Researcher: The target is prophage pi2 protein 23, and the site combines loops, strands and a helical stretch. The binder is a nanobody, numbered sequentially along its chain.

Target: MMSDKRQGWLAELKAGDLVIIEYPRSSSTVKKVDKITPTGRINIESYVFNQNGLAMGWDYSAPRLAQYSTEAHQKIKDYRKRNVLALELRNKNFKSLPLEKLVKIKEIIEGSGDE

Starting binder: EVQLVESGGGLVQAGGSLRLFCAASGFTFIYYNMAWLRQAPGKRREWVADISNDGNTYYADSVKDRFTISRDNAKNTVSLQMNSLKPEDTAIYFCARWPPIDSDDDEDSGGPSLYWGQGTQVTVSS

Computed backbone of the complex, before any changes:
Amino acid sequence: MMSDKRQGWLAELKAGDLVIIEYPRSSSTVKKVDKITPTGRINIESYVFNQNGLAMGWDYSAPRLAQYSTEAHQKIKDYRKRNVLALELRNKNFKSLPLEKLVKIKEIIEGSGDE
Amino acid sequence: EVQLVESGGGLVQAGGSLRLFCAASGFTFIYYNMAWLRQAPGKRREWVADISNDGNTYYADSVKDRFTISRDNAKNTVSLQMNSLKPEDTAIYFCARWPPIDSDDDEDSGGPSLYWGQGTQVTVSS
């Protein structure tokens, strides 16, 4: 009989548990496990992960499961907020701002001493 | 709704070039990294290239220096310029929104978790 051979934290996963999906060179997502099969495959939306937490059907650069924690979840949220803010600031038309605001913005950016 | 529509595939001789296009709609394009994936019959899905929302590019070793990914944020398009094509580049090429962002950060996306389009066939003959 084929059996569930998941190890470590993966062996404790059940349907409804939160997990993190890590993507190469990109942010992670938090998802809920939809189903655990009798052979230990982990179904999450359109993904199927094998017993080692790797997405099946990928040659390489496959998404990978990581253990959920509220700390890791907060880091994902913070990373997303940082990227959105950085993009918004990059696209801002600074020439339209009053001189005194530009001076303050420059001071904030350059005045964060690291000495 | 989220849509990714690939085009520009076709039949080309080895050593030739093709340019693939992807039209994106139904989400705020500039918030997402985009990728090209490919899959040949009977083979696993292969990552080809990705481009961050701020323009940084990354390539699989097998295509580095031959393929160029680019994006046009004004037109919501992603392109893949493919030069020096080889028979082993034959595959269906998919444009992908990469990675999917879950709903708690996704104000302008109501789409499902599907993150690639229907694909466009590229066939390289020897």

Modeller: Structures and outcomes here are all computed predictions, not measurements. Each round's swaps go into the best binder so far, the template.

Researcher: Binder Asn33 hydrogen-bonds to target Ser26, Tyr58 meets target Arg25, Pro99 lies against target Tyr23 and Ser26, and Tyr115 touches target Tyr47. Can N33I/Y58G/P99L/Y115F be regarded as beneficial?

Modeller: No, it is predicted to be detrimental. No reliable pose emerges. Isoleucine's side chain cannot hydrogen-bond, which may contribute.

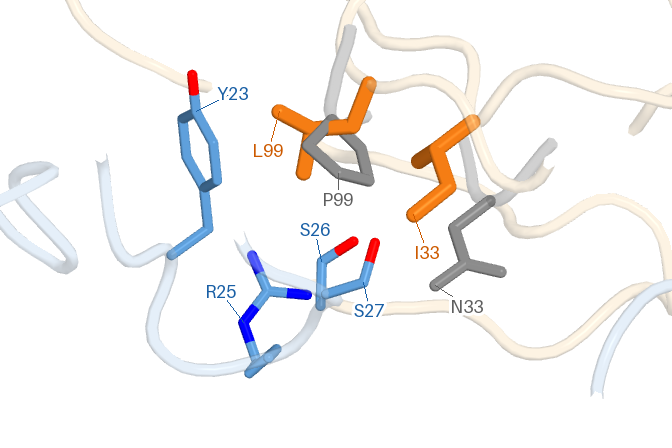
P99L and N33I near target Tyr23 and Ser26, with old side chains gray, new ones orange and target residues blue. Only one of the repeated predictions is pictured each time, with dashes for its possible hydrogen bonds; the text goes by what most predictions agree on, which may be fewer bonds.

Researcher: What happens with Y58T/Y115R, replacing the tyrosines on target Arg25 and Tyr47?

Modeller: Predicted binding is roughly unchanged, so the template stays. Binder Thr58 still meets target Arg25, while Arg115 finds no lasting partner. Neither ring seems essential.

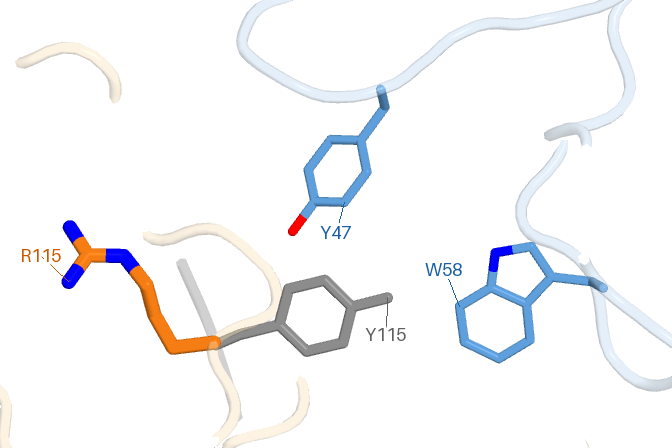
Y115R near target Tyr47 and Trp58.

Researcher: Binder Ile30 rests on target Leu87, and Asn33 bonds to target Ser26. Should I30R/N33E be considered a gain-of-binding variant?

Modeller: No, it is expected to lose binding. Its placement is uncertain, but a charge may suit the target's leucine poorly.

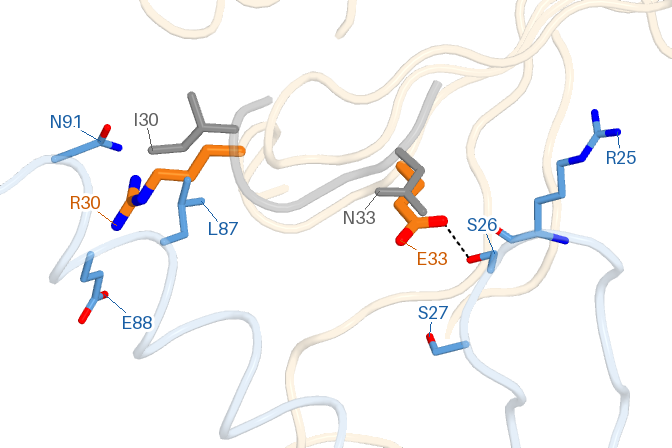
N33E and I30R near target Ser26 and Leu87.

Researcher: N33D/D50G/D54E/D104Y changes binder Asn33 again, plus Asp50, salt-bridged to target Arg25. Asp54 grazes target Arg90, and Asp104 target Lys77 and Arg80. Does it give better affinity?

Modeller: No, about equal predicted affinity, so it is not kept. The pose shifts: binder Asp33 keeps the bond to target Ser26, Gly50 and Glu54 lack steady contacts, and Tyr104 meets target Leu18 and Lys32, pairing backbones with Val30. These new contacts may offset the lost salt bridge.

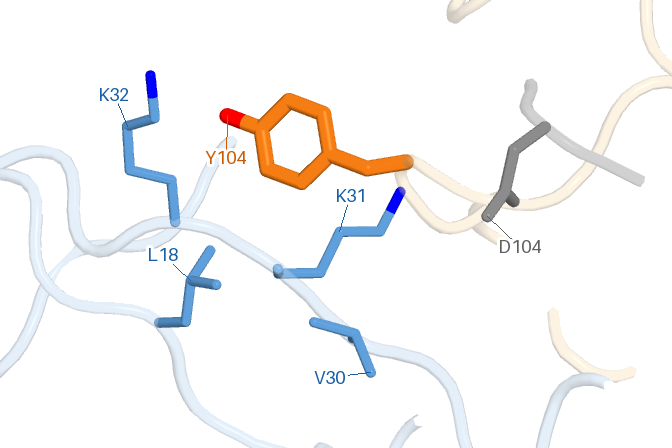
D104Y near target Leu18, Val30 and Lys32, with the old binder overlaid on the new pose.

Researcher: Binder Tyr31 covers target Val84 and Leu87, and Pro99 target Tyr23; Asp54 and Asp102 brush target arginines. Does Y31G/D54L/P99A/D102N bind more tightly?

Modeller: No, far less tightly in the prediction, with no dependable pose. Removing the tyrosine and proline rings plausibly costs nonpolar packing.

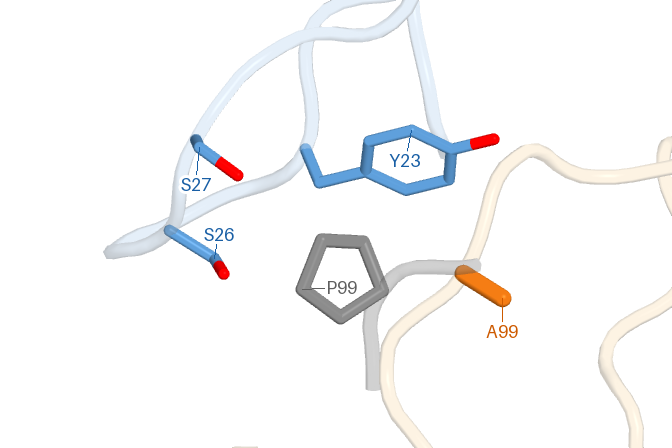
P99A near target Tyr23 and Ser26, with the variant overlaid on the earlier pose.

Researcher: I30R/Y31L/N33P/D104N alters both residues on target Leu87, the partner of target Ser26, and a peripheral aspartate. Stronger or weaker?

Modeller: Weaker, as modelled. The contacts are unresolved, though disturbing CDR1, the first binding loop, could loosen its hold on the target helix.

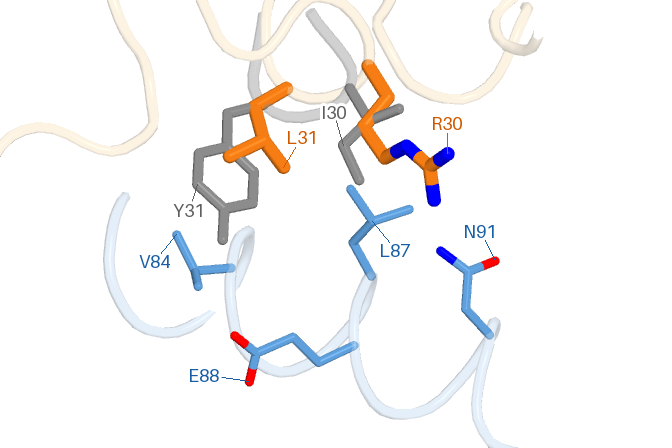
Y31L and I30R near target Val84 and Leu87.

Researcher: Binder Tyr31 lies on that helix, Ile101 touches target Arg80, Asp105 salt-bridges it, and Ser113 hydrogen-bonds to target Glu45. Is Y31R/I101T/D105G/S113T beneficial?

Modeller: No, it is computed to be detrimental. Losing hydrophobic side chains may matter, but there is no trustworthy structure to show it.

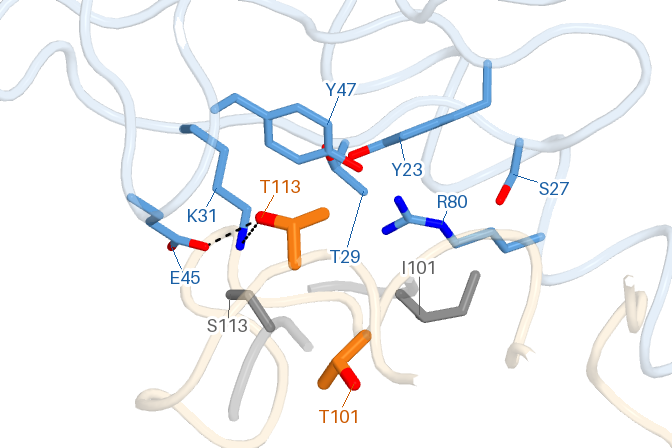
S113T and I101T near target Glu45 and Arg80.

Researcher: What happens with P99F/D105W, replacing the proline on target Tyr23 and the aspartate paired with target Arg80?

Modeller: Predicted binding gets weaker, and the pose is unclear. Phenylalanine may fit poorly where the compact proline sits.

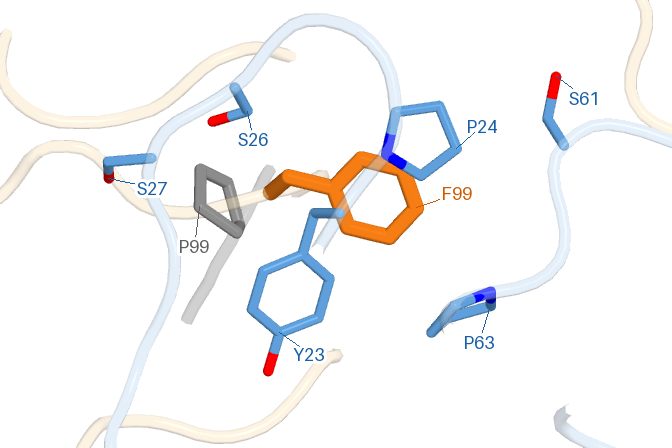
P99F near target Tyr23 and Ser26.

Researcher: In CDR3, the third binding loop, Trp98 touches target Tyr23 and Trp58, and Pro100 also meets target Tyr23. Is W98I/P100G a gain-of-binding variant?

Modeller: Yes, the predicted gain is large, and this becomes the template. Binder Ile98 contacts target Tyr23 and Ser26, while Gly100 skims target Ser27 and Arg80. Binder Trp47 leaves target Arg25, gaining contact with target Pro24 and Trp58 and a backbone bond to Tyr60. A slimmer, more flexible loop may let the framework settle closer, though neither swap is tested alone.

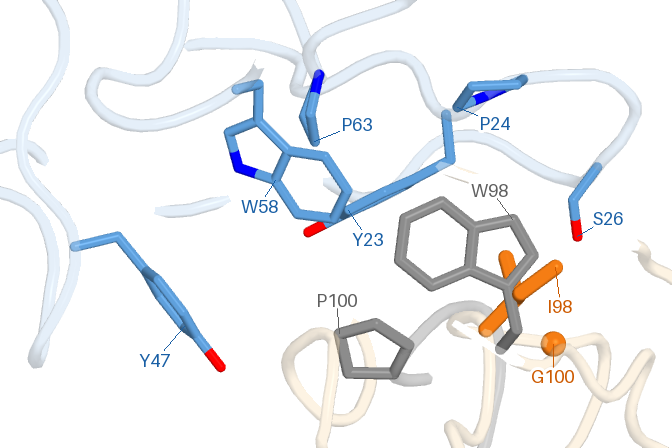
W98I and P100G near target Tyr23, Ser26 and Trp58.

Researcher: Binder Asn53 grazes target Leu87 and Arg90, Ile98 has those contacts, Asp105 now lacks a steady partner, and Ser113 bonds to target Glu45. Does N53Y/I98L/D105R/S113R give better affinity?

Modeller: Yes, better predicted affinity, and all four carry forward. Binder Tyr53 hydrogen-bonds to target Asn83, Leu98 and Arg113 make only glancing contacts, and Arg105 makes no steady one. Binder Gly100 gains a backbone bond to target Ser27, and Ile101 reaches target Leu87. The added bonds and packing may explain the gain, but no single swap can be credited.

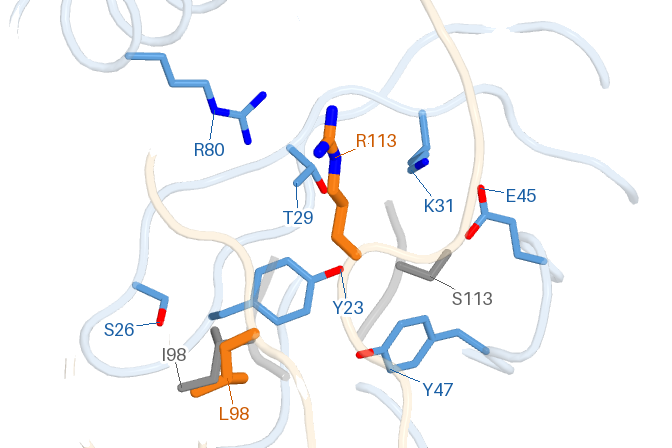
S113R and I98L near target Tyr23, Ser26 and Glu45.

Researcher: Binder Tyr53 holds target Asn83, Tyr58 meets target Arg25, Glu107 is unengaged, and Arg113 brushes target Tyr23, Lys31 and Glu45. Does Y53H/Y58L/E107P/R113F bind more tightly?

Modeller: No, far less tightly, as computed. Binder Leu58 keeps its contact, Pro107 hardly engages, and Phe113 nestles against target Ile21, Tyr47 and Phe49. However, His53 loses the hydrogen bond, and binder Trp47 loses bonds to target Tyr60 and Ser61. Those losses probably outweigh the new packing.

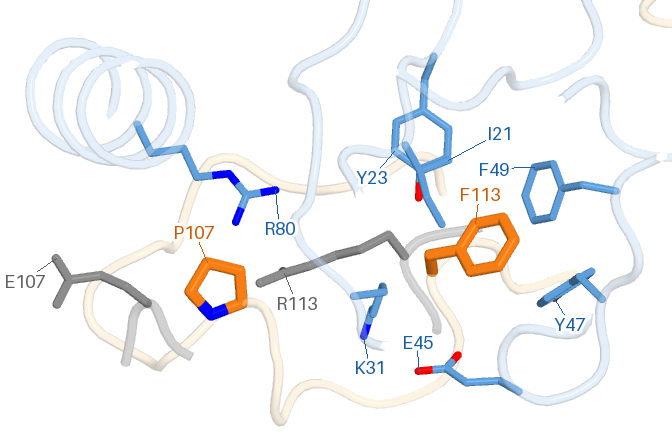
R113F and E107P near target Ile21, Tyr47 and Phe49.

Researcher: Binder Arg105 has no stable partner, and Gly111 bonds through its backbone to target Lys31. Is R105D/G111I stronger or weaker?

Modeller: Much weaker, by prediction. Binder Asp105 bonds to target His73, and Ile111 merely rests on target Lys31. Binder Arg44 and Arg45 lose their hold on target Gly57. Glycine may permit a backbone shape that isoleucine resists.

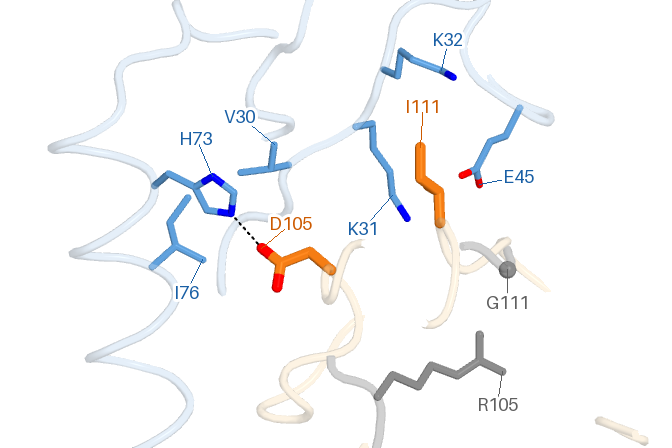
G111I and R105D near target Lys31 and His73, with the old binder overlaid on the new pose.

Researcher: Binder Gly100 bonds to target Ser27, and Leu114 sits among target Tyr23, Tyr47 and Trp58. Can G100L/L114F be regarded as beneficial?

Modeller: No, it is predicted to be strongly detrimental. Binder Phe114 keeps the same neighbours, but Leu100 loses the backbone bond, and binder Asn33 and Trp47 each lose a hydrogen bond. Bulk at position 100 is a plausible cause.

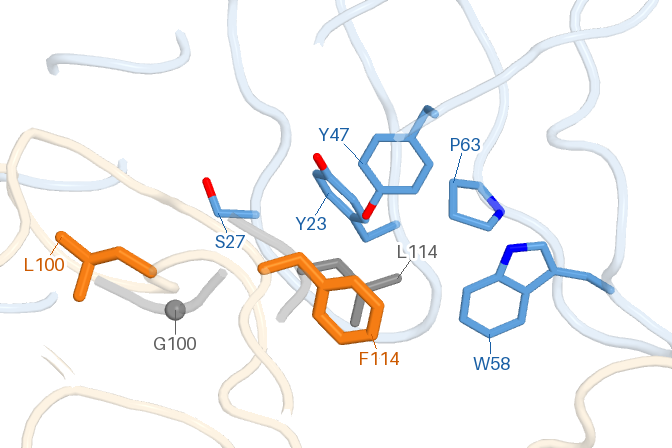
L114F and G100L near target Tyr23, Ser27 and Trp58.

Researcher: Binder Pro99 now touches target Tyr23 and Thr29, with a backbone bond to Ser26; binder Arg113 remains marginal. What happens with P99L/R113Y?

Modeller: Modelled binding gets much weaker. Binder Leu99 keeps the packing without the bond, and Tyr113 reaches target Trp58. The pose shifts, taking binder Leu37 and Arg44 off that tryptophan. Proline's rigidity may be what aligns the loop.

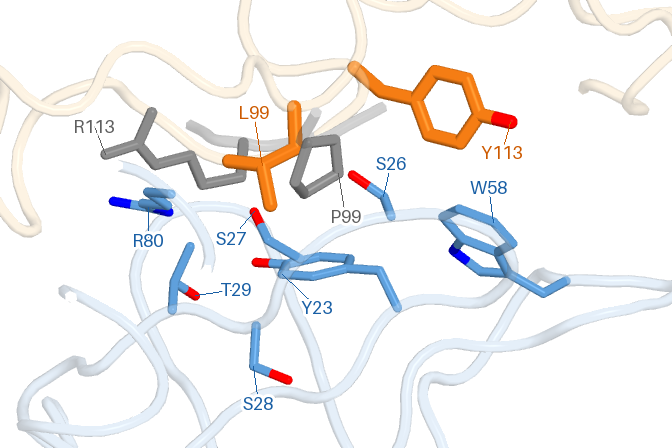
P99L and R113Y near target Tyr23, Thr29 and Trp58.

Researcher: P99Y/S103F replaces that same proline and a serine with no steady contact. Does it gain binding?

Modeller: No, the predicted loss is large. Binder Tyr99 spreads across target Tyr23, Pro24, Ser26 and Trp58 and bonds to Ser61, while Phe103 grazes target Arg80. The pose moves, and binder Asn33, Leu37 and Arg44 lose contacts, suggesting that the larger ring displaces other anchors.

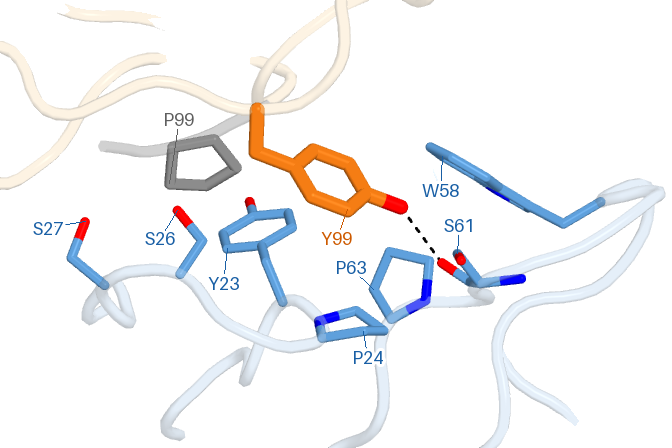
P99Y near target Tyr23, Trp58 and Ser61.

Researcher: Which design ranks highest overall?

Modeller: The one carrying N53Y/W98L/P100G/D105R/S113R, predicted to bind far better than the start, with moderate confidence in its interface.

Final binder: EVQLVESGGGLVQAGGSLRLFCAASGFTFIYYNMAWLRQAPGKRREWVADISYDGNTYYADSVKDRFTISRDNAKNTVSLQMNSLKPEDTAIYFCARLPGIDSDRDEDSGGPRLYWGQGTQVTVSS

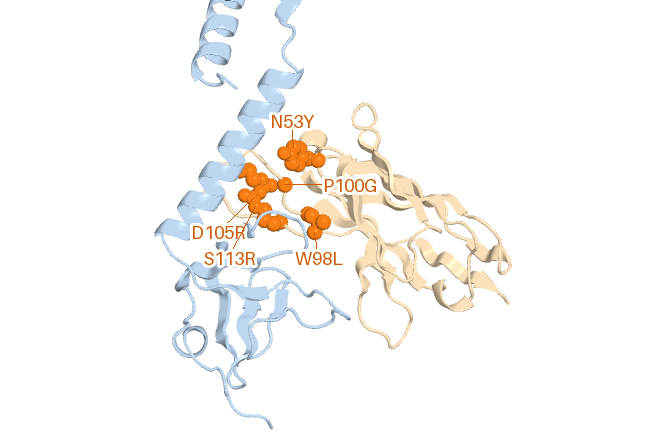
The final complex, target pale blue and binder pale orange, with side chains that differ from the start as orange spheres.

Researcher: What does this target want from a binder?

Modeller: The predictions favor framework Leu37, Arg44, Arg45 and Trp47 seated on the target loop from Gly57 to Ser61, through packing and backbone bonds. They favor hydrophobic binder Ile30, Tyr31 and Ile101 on the target helix, Tyr53 bonding to target Asn83, and Leu114 among the target's aromatics. Near target Ser26 and Ser27, the binder does best with a short hydrogen-bonding side chain at 33, an aliphatic one at 98, proline at 99 and glycine at 100. Glycine also suits 111, beside target Lys31.

Because swaps come in groups, these preferences are inferences. They argue against replacing binder Pro99, stripping CDR1's hydrophobic residues, or adding CDR3 bulk that wins local contacts at the framework's expense.